Interviewer: A helix on this target, an IclR family transcriptional regulator from Actinomycetes, presents a tryptophan to our nanobody. Both chains are numbered sequentially, without an antibody scheme.

Target: MSTEMSMDAQPGGQESIGRPGVQSVQRAIQLLEVLAAAQSPQTMQSLALKLGCSPSTAHRIAVTLAQGNLLEFNPLTKRYSLGVGITKLAQRRAEQIDLGSVAQPYMDELREQVLETTSLWTRAGDSKICVACSDSTYTIRQYLQIGTRVPMADLSAGSRVLLADEDPESLRALMADWYPEMASDEISDFLSSTASVRSTGLSLLPEENANRVHPDVSTMAAPVFDSSGTIVAALVVAGPVTRFTADAMKRAAGAVLGCARDISTALGAG

Starting nanobody: QVQLVESGGGLVQVGGSLRLSCVVSGSIFDMYLMGWYRQAPGKRREMVADINSSGRARYAGSVKGRFTISRDNAKKTSYLQMNNVKPEDTGVYYCRLLSSSFYWGQGTQVTVSS

What surrounds that tryptophan?

Designer: Target Trp178 leads into a loop carrying Pro180 and Glu181. The site also includes a strand from Arg149 to Pro151 and a loop from Arg212 to Pro215. Every structure and effect here is predicted, with no input from binding measurements.

Interviewer: What about I28V with Y32D in CDR1? Ile28 has no steady contact, while Tyr32 hydrogen-bonds to the target's Arg149 backbone and rests against Pro151, Val213 and His214.

Designer: The mutant is computed to be unfavorable. Val28 makes no lasting contact either, and Asp32 keeps only target Pro151. Aspartate is probably too short and polar to bridge strand and loop.

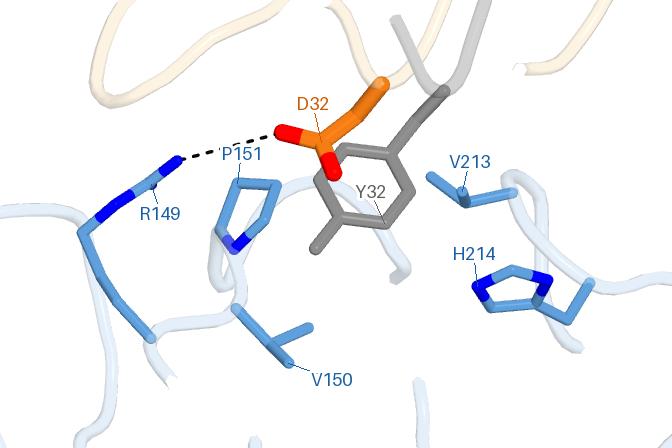
Y32D near target Arg149, Pro151, Val213 and His214, with the old side chain gray, the new one orange and target residues blue. Each close-up shows one of several predicted models, with close polar atoms joined by dashes; the discussion ignores those that don't recur across predictions.

Interviewer: And Y32W with L33D? Leu33 only grazes target Tyr179 and Arg212.

Designer: That pair is predicted to be severely damaging, and no reliable binding arrangement emerges. Tryptophan may be too bulky, or aspartate poorly suited to a hydrophobic spot.

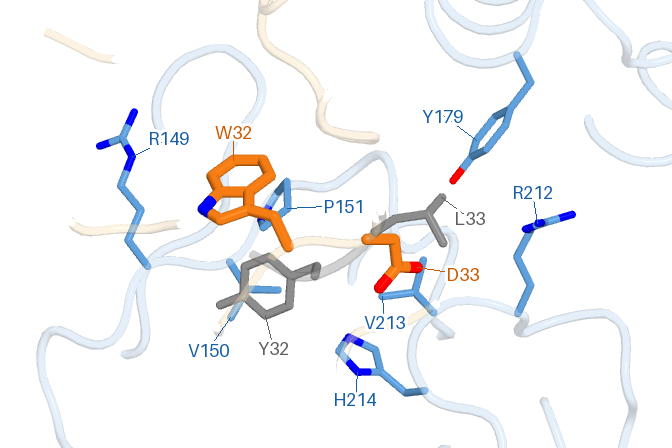
Y32W and L33D, overlaid on the earlier pose, near target Pro151, Tyr179 and Arg212.

Interviewer: How do D50Q, S99N and F102I fare? Asp50 forms a salt bridge with target Arg212, though it lies near Glu181. Ser99 brushes target Pro151, and Phe102 covers Ala153, Trp178 and Tyr179.

Designer: Together they are computed to be highly unfavorable. The nanobody cannot be placed with confidence. Neutral glutamine cannot form the salt bridge, which is one possible cause.

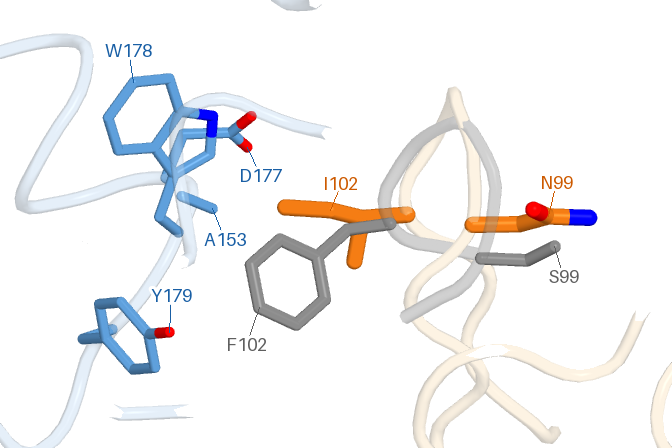
F102I and S99N with target Ala153, Trp178 and Tyr179.

Interviewer: Take L33Q, D50A and R56F. In CDR2, Arg56 pairs with target Asp216 and leans on Pro215.

Designer: The combination is predicted to be very damaging, again without a trustworthy pose. It removes both charges from those salt bridges and makes position 33 polar, so the blame cannot be assigned. The starting sequence remains the working design.

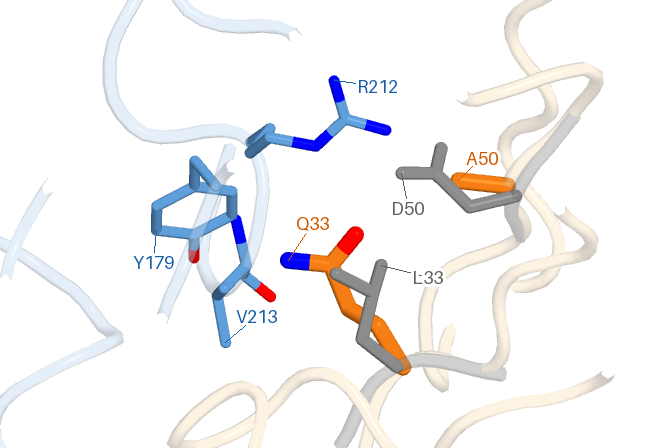
L33Q and D50A, overlaid on the earlier pose, near target Tyr179, Arg212 and Val213.

Interviewer: What of F29Y, L98M and F102V? Phe29 has no stable partner. In CDR3, Leu98 sits against target Pro151 and Ala153, and Phe102 against the Trp178 patch.

Designer: This mutant is computed to be favorable and becomes the working design. Tyr29 has no partner either, Met98 keeps leucine's contacts, and Val102 touches only target Trp178. The pose shifts, and binder Asn52 gains a hydrogen bond to the target's Val213 backbone. Perhaps a smaller side chain at 102 lets the nanobody resettle, but no swap is isolated.

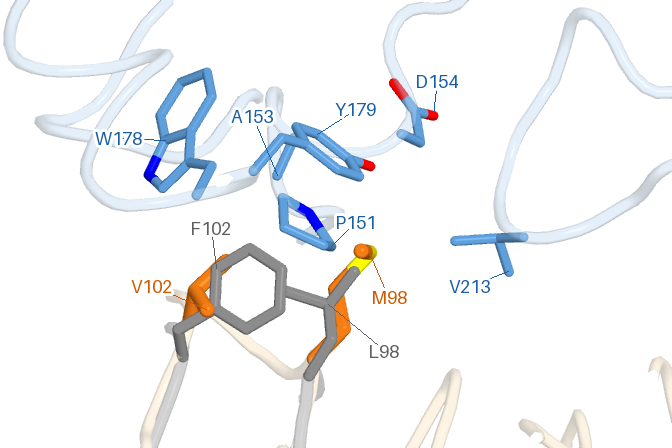
L98M and F102V beside target Pro151, Ala153 and Trp178.

Interviewer: What happens with L33T, R58F and S100P? Leu33 skims target Arg212, Arg58 now hydrogen-bonds to that residue's backbone, and Ser100 lies against Arg149.

Designer: They are predicted to be strongly damaging, leaving no dependable pose. Phenylalanine cannot supply arginine's hydrogen bond, and proline may distort CDR3.

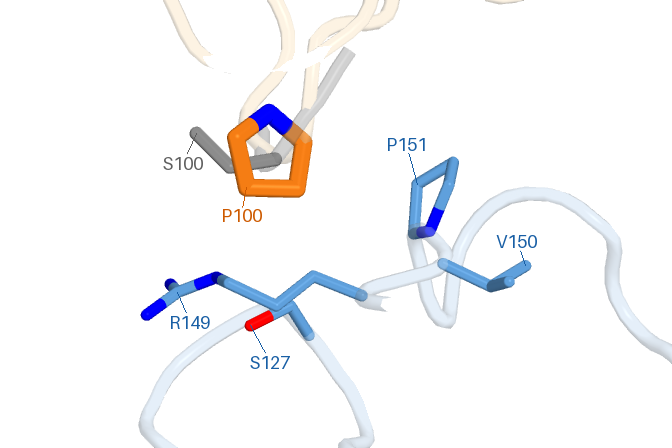
S100P near target Ser127, Arg149 and Pro151.

Interviewer: And L33Y with S101P? Leu33 has only that light contact, and Ser101 hydrogen-bonds to target Asp126.

Designer: The result is computed to be unfavorable. Tyr33 reaches target Val213, but Pro101 hardly meets Asp126, and binder Asn52 loses its backbone bond. The added packing apparently does not repay those losses.

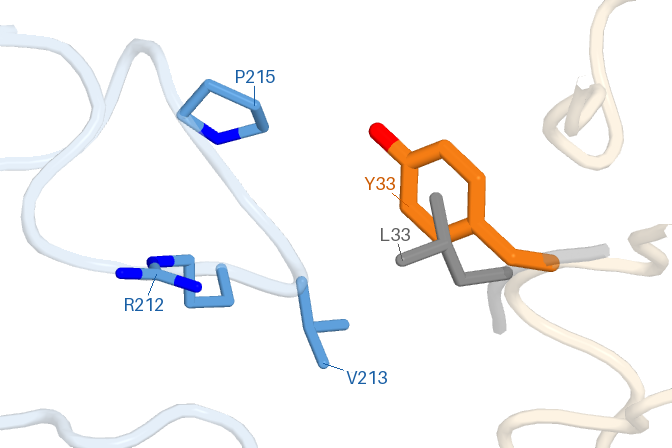
L33Y with target Arg212, Val213 and Pro215.

Interviewer: Consider R56M and S100Y. Arg56 now has salt bridges to target Glu208 and Asp216 and touches Pro215, while Ser100 meets Arg149.

Designer: These swaps are predicted to be advantageous, and both carry forward. Met56 lies against target Pro215 and Asp216, and Tyr100 against Arg149. The salt bridges evidently are dispensable, perhaps because exposed charges pair about as well with water. The tyrosine ring may also offer arginine a broader surface.

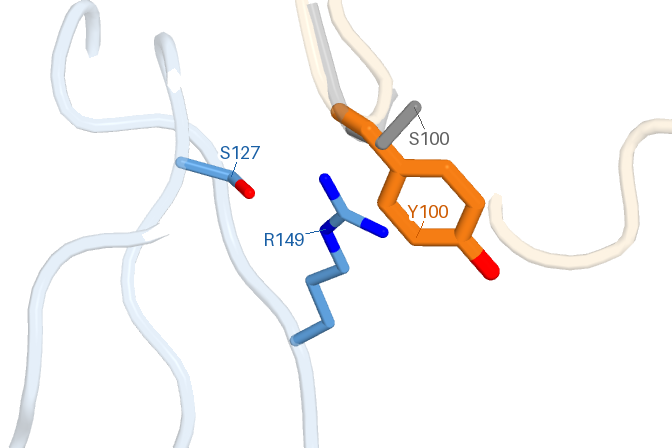
S100Y beside target Ser127 and Arg149.

Interviewer: What about Y32F, N52F and S101N? The old side chains hydrogen-bond to the target's Arg149 backbone, Val213 backbone and Asp126, respectively.

Designer: That mutant is computed to be very unfavorable. All three bonds vanish, although Phe32 keeps tyrosine's packing and Phe52 meets target Val213 and Pro215. Asn101 scarcely reaches the target. This suggests that packing alone cannot replace this set of polar anchors.

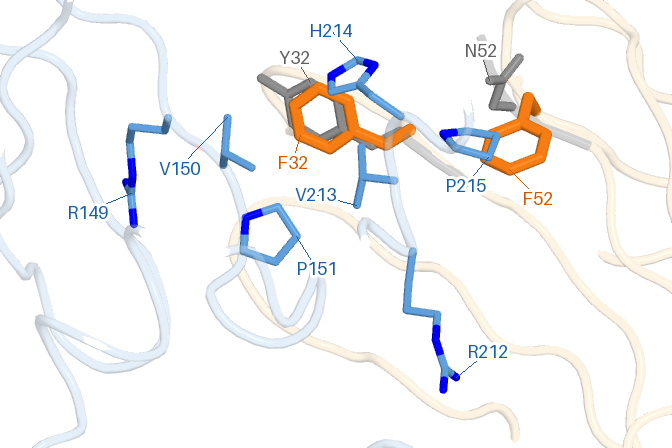
Y32F and N52F near target Arg149, Pro151, Val213 and Pro215.

Interviewer: How about R96K with S101I? Arg96 bonds to the target's Trp178 backbone and touches Tyr179, and Ser101 has its bond to Asp126.

Designer: The pair is predicted to be advantageous and joins the working design. Lys96 keeps the backbone bond, while Ile101 packs against target Asp126, so serine's bond is not essential. In the binder framework, Tyr37 gains a hydrogen bond to target Glu181, and Arg44 one to the Met182 backbone. Better seating on that loop may explain the gain.

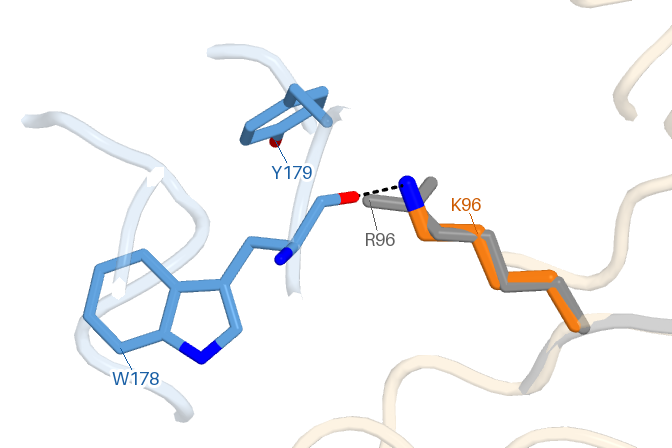
R96K beside target Trp178 and Tyr179, with the old binder overlaid on the new pose.

Interviewer: And S54E with Y100D? Ser54 has no lasting contact, and Tyr100 rests on target Arg149.

Designer: They are predicted to be tolerated, with essentially no change, and are not kept. Glu54 finds no partner. Asp100 stays against target Arg149, and its backbone bonds to Ser127. Binder Tyr29 gains a bond to Arg149 while Asn52 loses its own to Val213, so the effects may cancel.

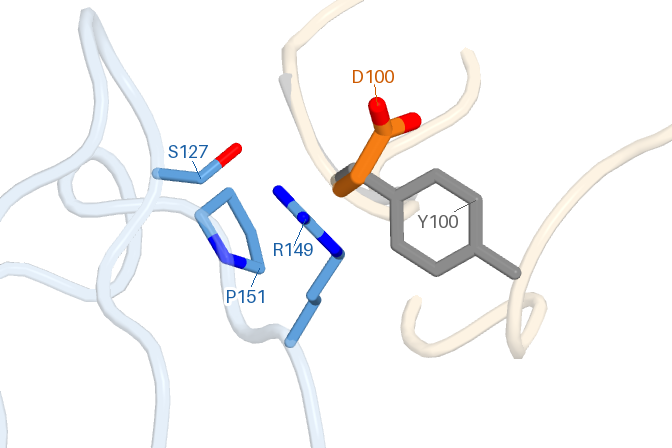
Y100D near target Ser127, Arg149 and Pro151.

Interviewer: What do Y100E, I101G and V102F do? The old residues touch target Arg149, Asp126 and Trp178, respectively.

Designer: They are computed to be strongly unfavorable. Glu100 bonds to target Ser127 through its backbone but leaves Arg149, Gly101 has little contact, and Phe102 adds Ala153. Binder Arg44, Arg45 and Trp104 all lose contacts around the target's Trp178 helix and adjoining loop. Glycine may loosen CDR3, or the larger ring may unseat the framework.

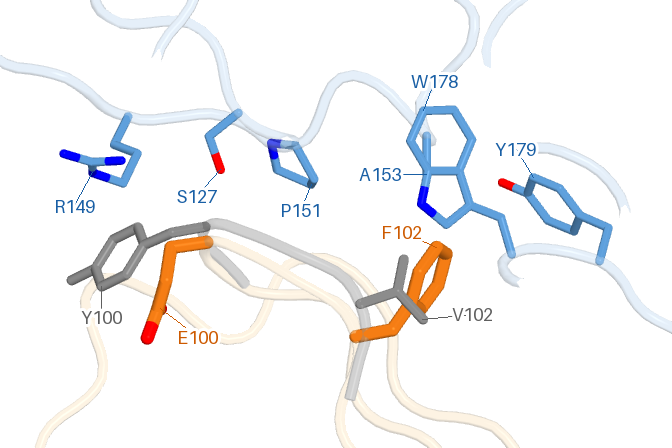
Y100E and V102F with target Ser127, Arg149, Ala153 and Trp178.

Interviewer: Suppose Y100D comes with N52R and S53D. Tyr100 lies on target Arg149, Asn52 bonds to the Val213 backbone, and Ser53 grazes His214.

Designer: This set is predicted to be advantageous and becomes the working design. Arg52 bonds to the target's Arg212 backbone and lies along Pro215, while Asp53 has no steady partner. Asp100 stays on target Arg149, which binder Tyr29 again engages. Arginine plausibly helps by combining a hydrogen bond with packing, though it is never tested alone.

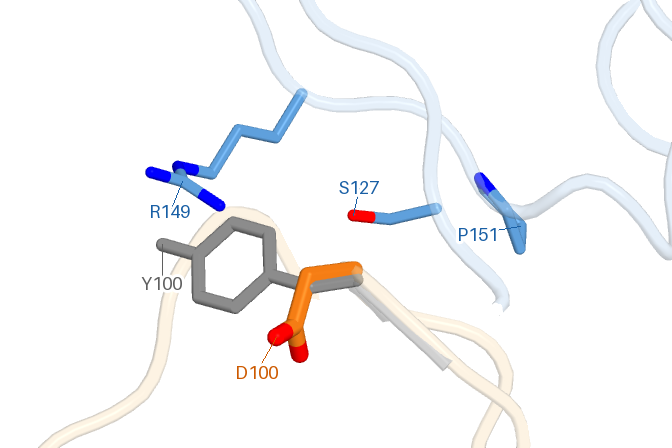
Y100D beside target Ser127, Arg149 and Pro151.

Interviewer: What about L33V and S99G? Leu33 brushes target Arg212, and Ser99 skims Val150 and Pro151.

Designer: Both together are predicted to be tolerated, making no real difference, so the working design stands. The new residues also touch only lightly, which probably leaves room for trimming. Binder Tyr29 loses target Arg149, while Arg52 adds a bond to the Val213 backbone.

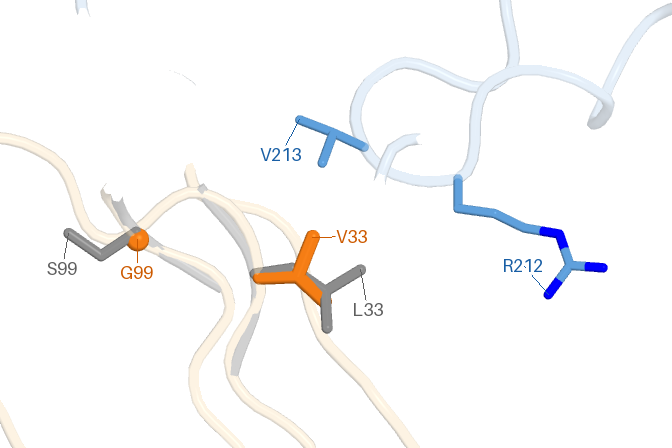
S99G and L33V near target Arg212 and Val213, with the old binder overlaid on the new pose.

Interviewer: And R52Y with D100G? Arg52 holds the target's Arg212 backbone and Pro215, and Asp100 contacts Arg149.

Designer: The mutant is computed to be highly unfavorable, and the pose shifts. Tyr52 packs against target Val213 and Pro215 without a hydrogen bond. Gly100 has only a backbone bond to target Ser127. Losing anchors in two loops at once is the likely cost.

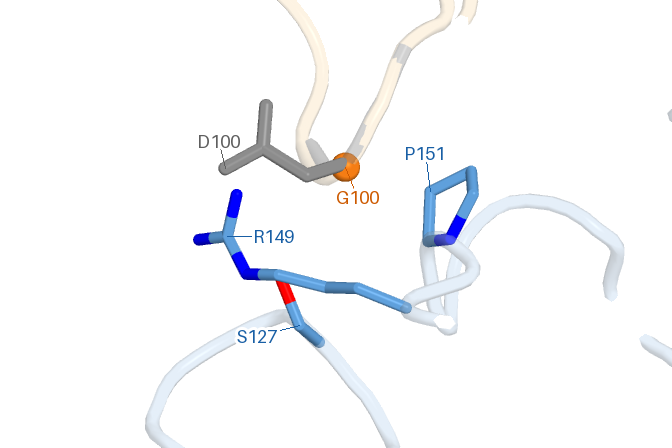
D100G near target Ser127, Arg149 and Pro151, with the old binder overlaid on the new pose.

Interviewer: Which design comes out best overall?

Designer: The one carrying F29Y, N52R, S53D, R56M, R96K, L98M, S100D, S101I and F102V. It is predicted to be far better than the start, with a confidently modelled interface.

Final nanobody: QVQLVESGGGLVQVGGSLRLSCVVSGSIYDMYLMGWYRQAPGKRREMVADIRDSGMARYAGSVKGRFTISRDNAKKTSYLQMNNVKPEDTGVYYCKLMSDIVYWGQGTQVTVSS

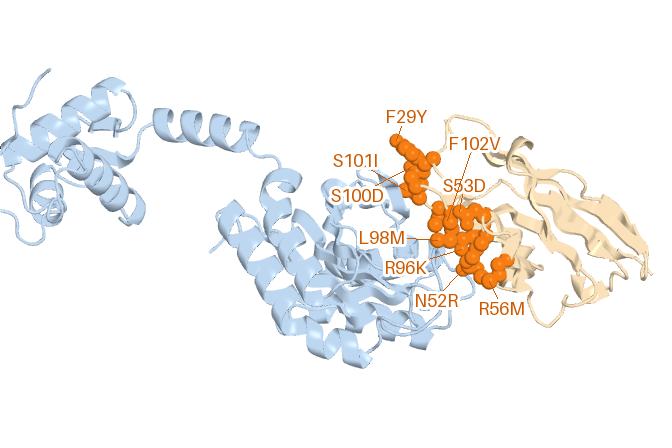
The final complex, with the target pale blue, the binder pale orange and side chains that differ from the start as orange spheres.

Interviewer: What does this target want from a binder?

Designer: The predictions favor hydrogen bonds to its backbone, backed by packing. Binder Tyr32 bonds to target Arg149 and bridges Pro151 and Val213, Arg52 holds the Arg212 loop, and Lys96 bonds to Trp178. Framework Tyr37, Arg44, Arg45 and Trp104 gather around target Pro180 and Glu181. In CDR3, the models favor nonring hydrophobic side chains at 98, 101 and 102, and a residue at 100 that stays against target Arg149, as aspartate or tyrosine does.

Since swaps always come in groups, the warnings are tentative. The predictions argue against replacing binder Tyr32 or Asp50, and against an aromatic ring at 52, a polar residue at 33, or proline or glycine at 100 and 101.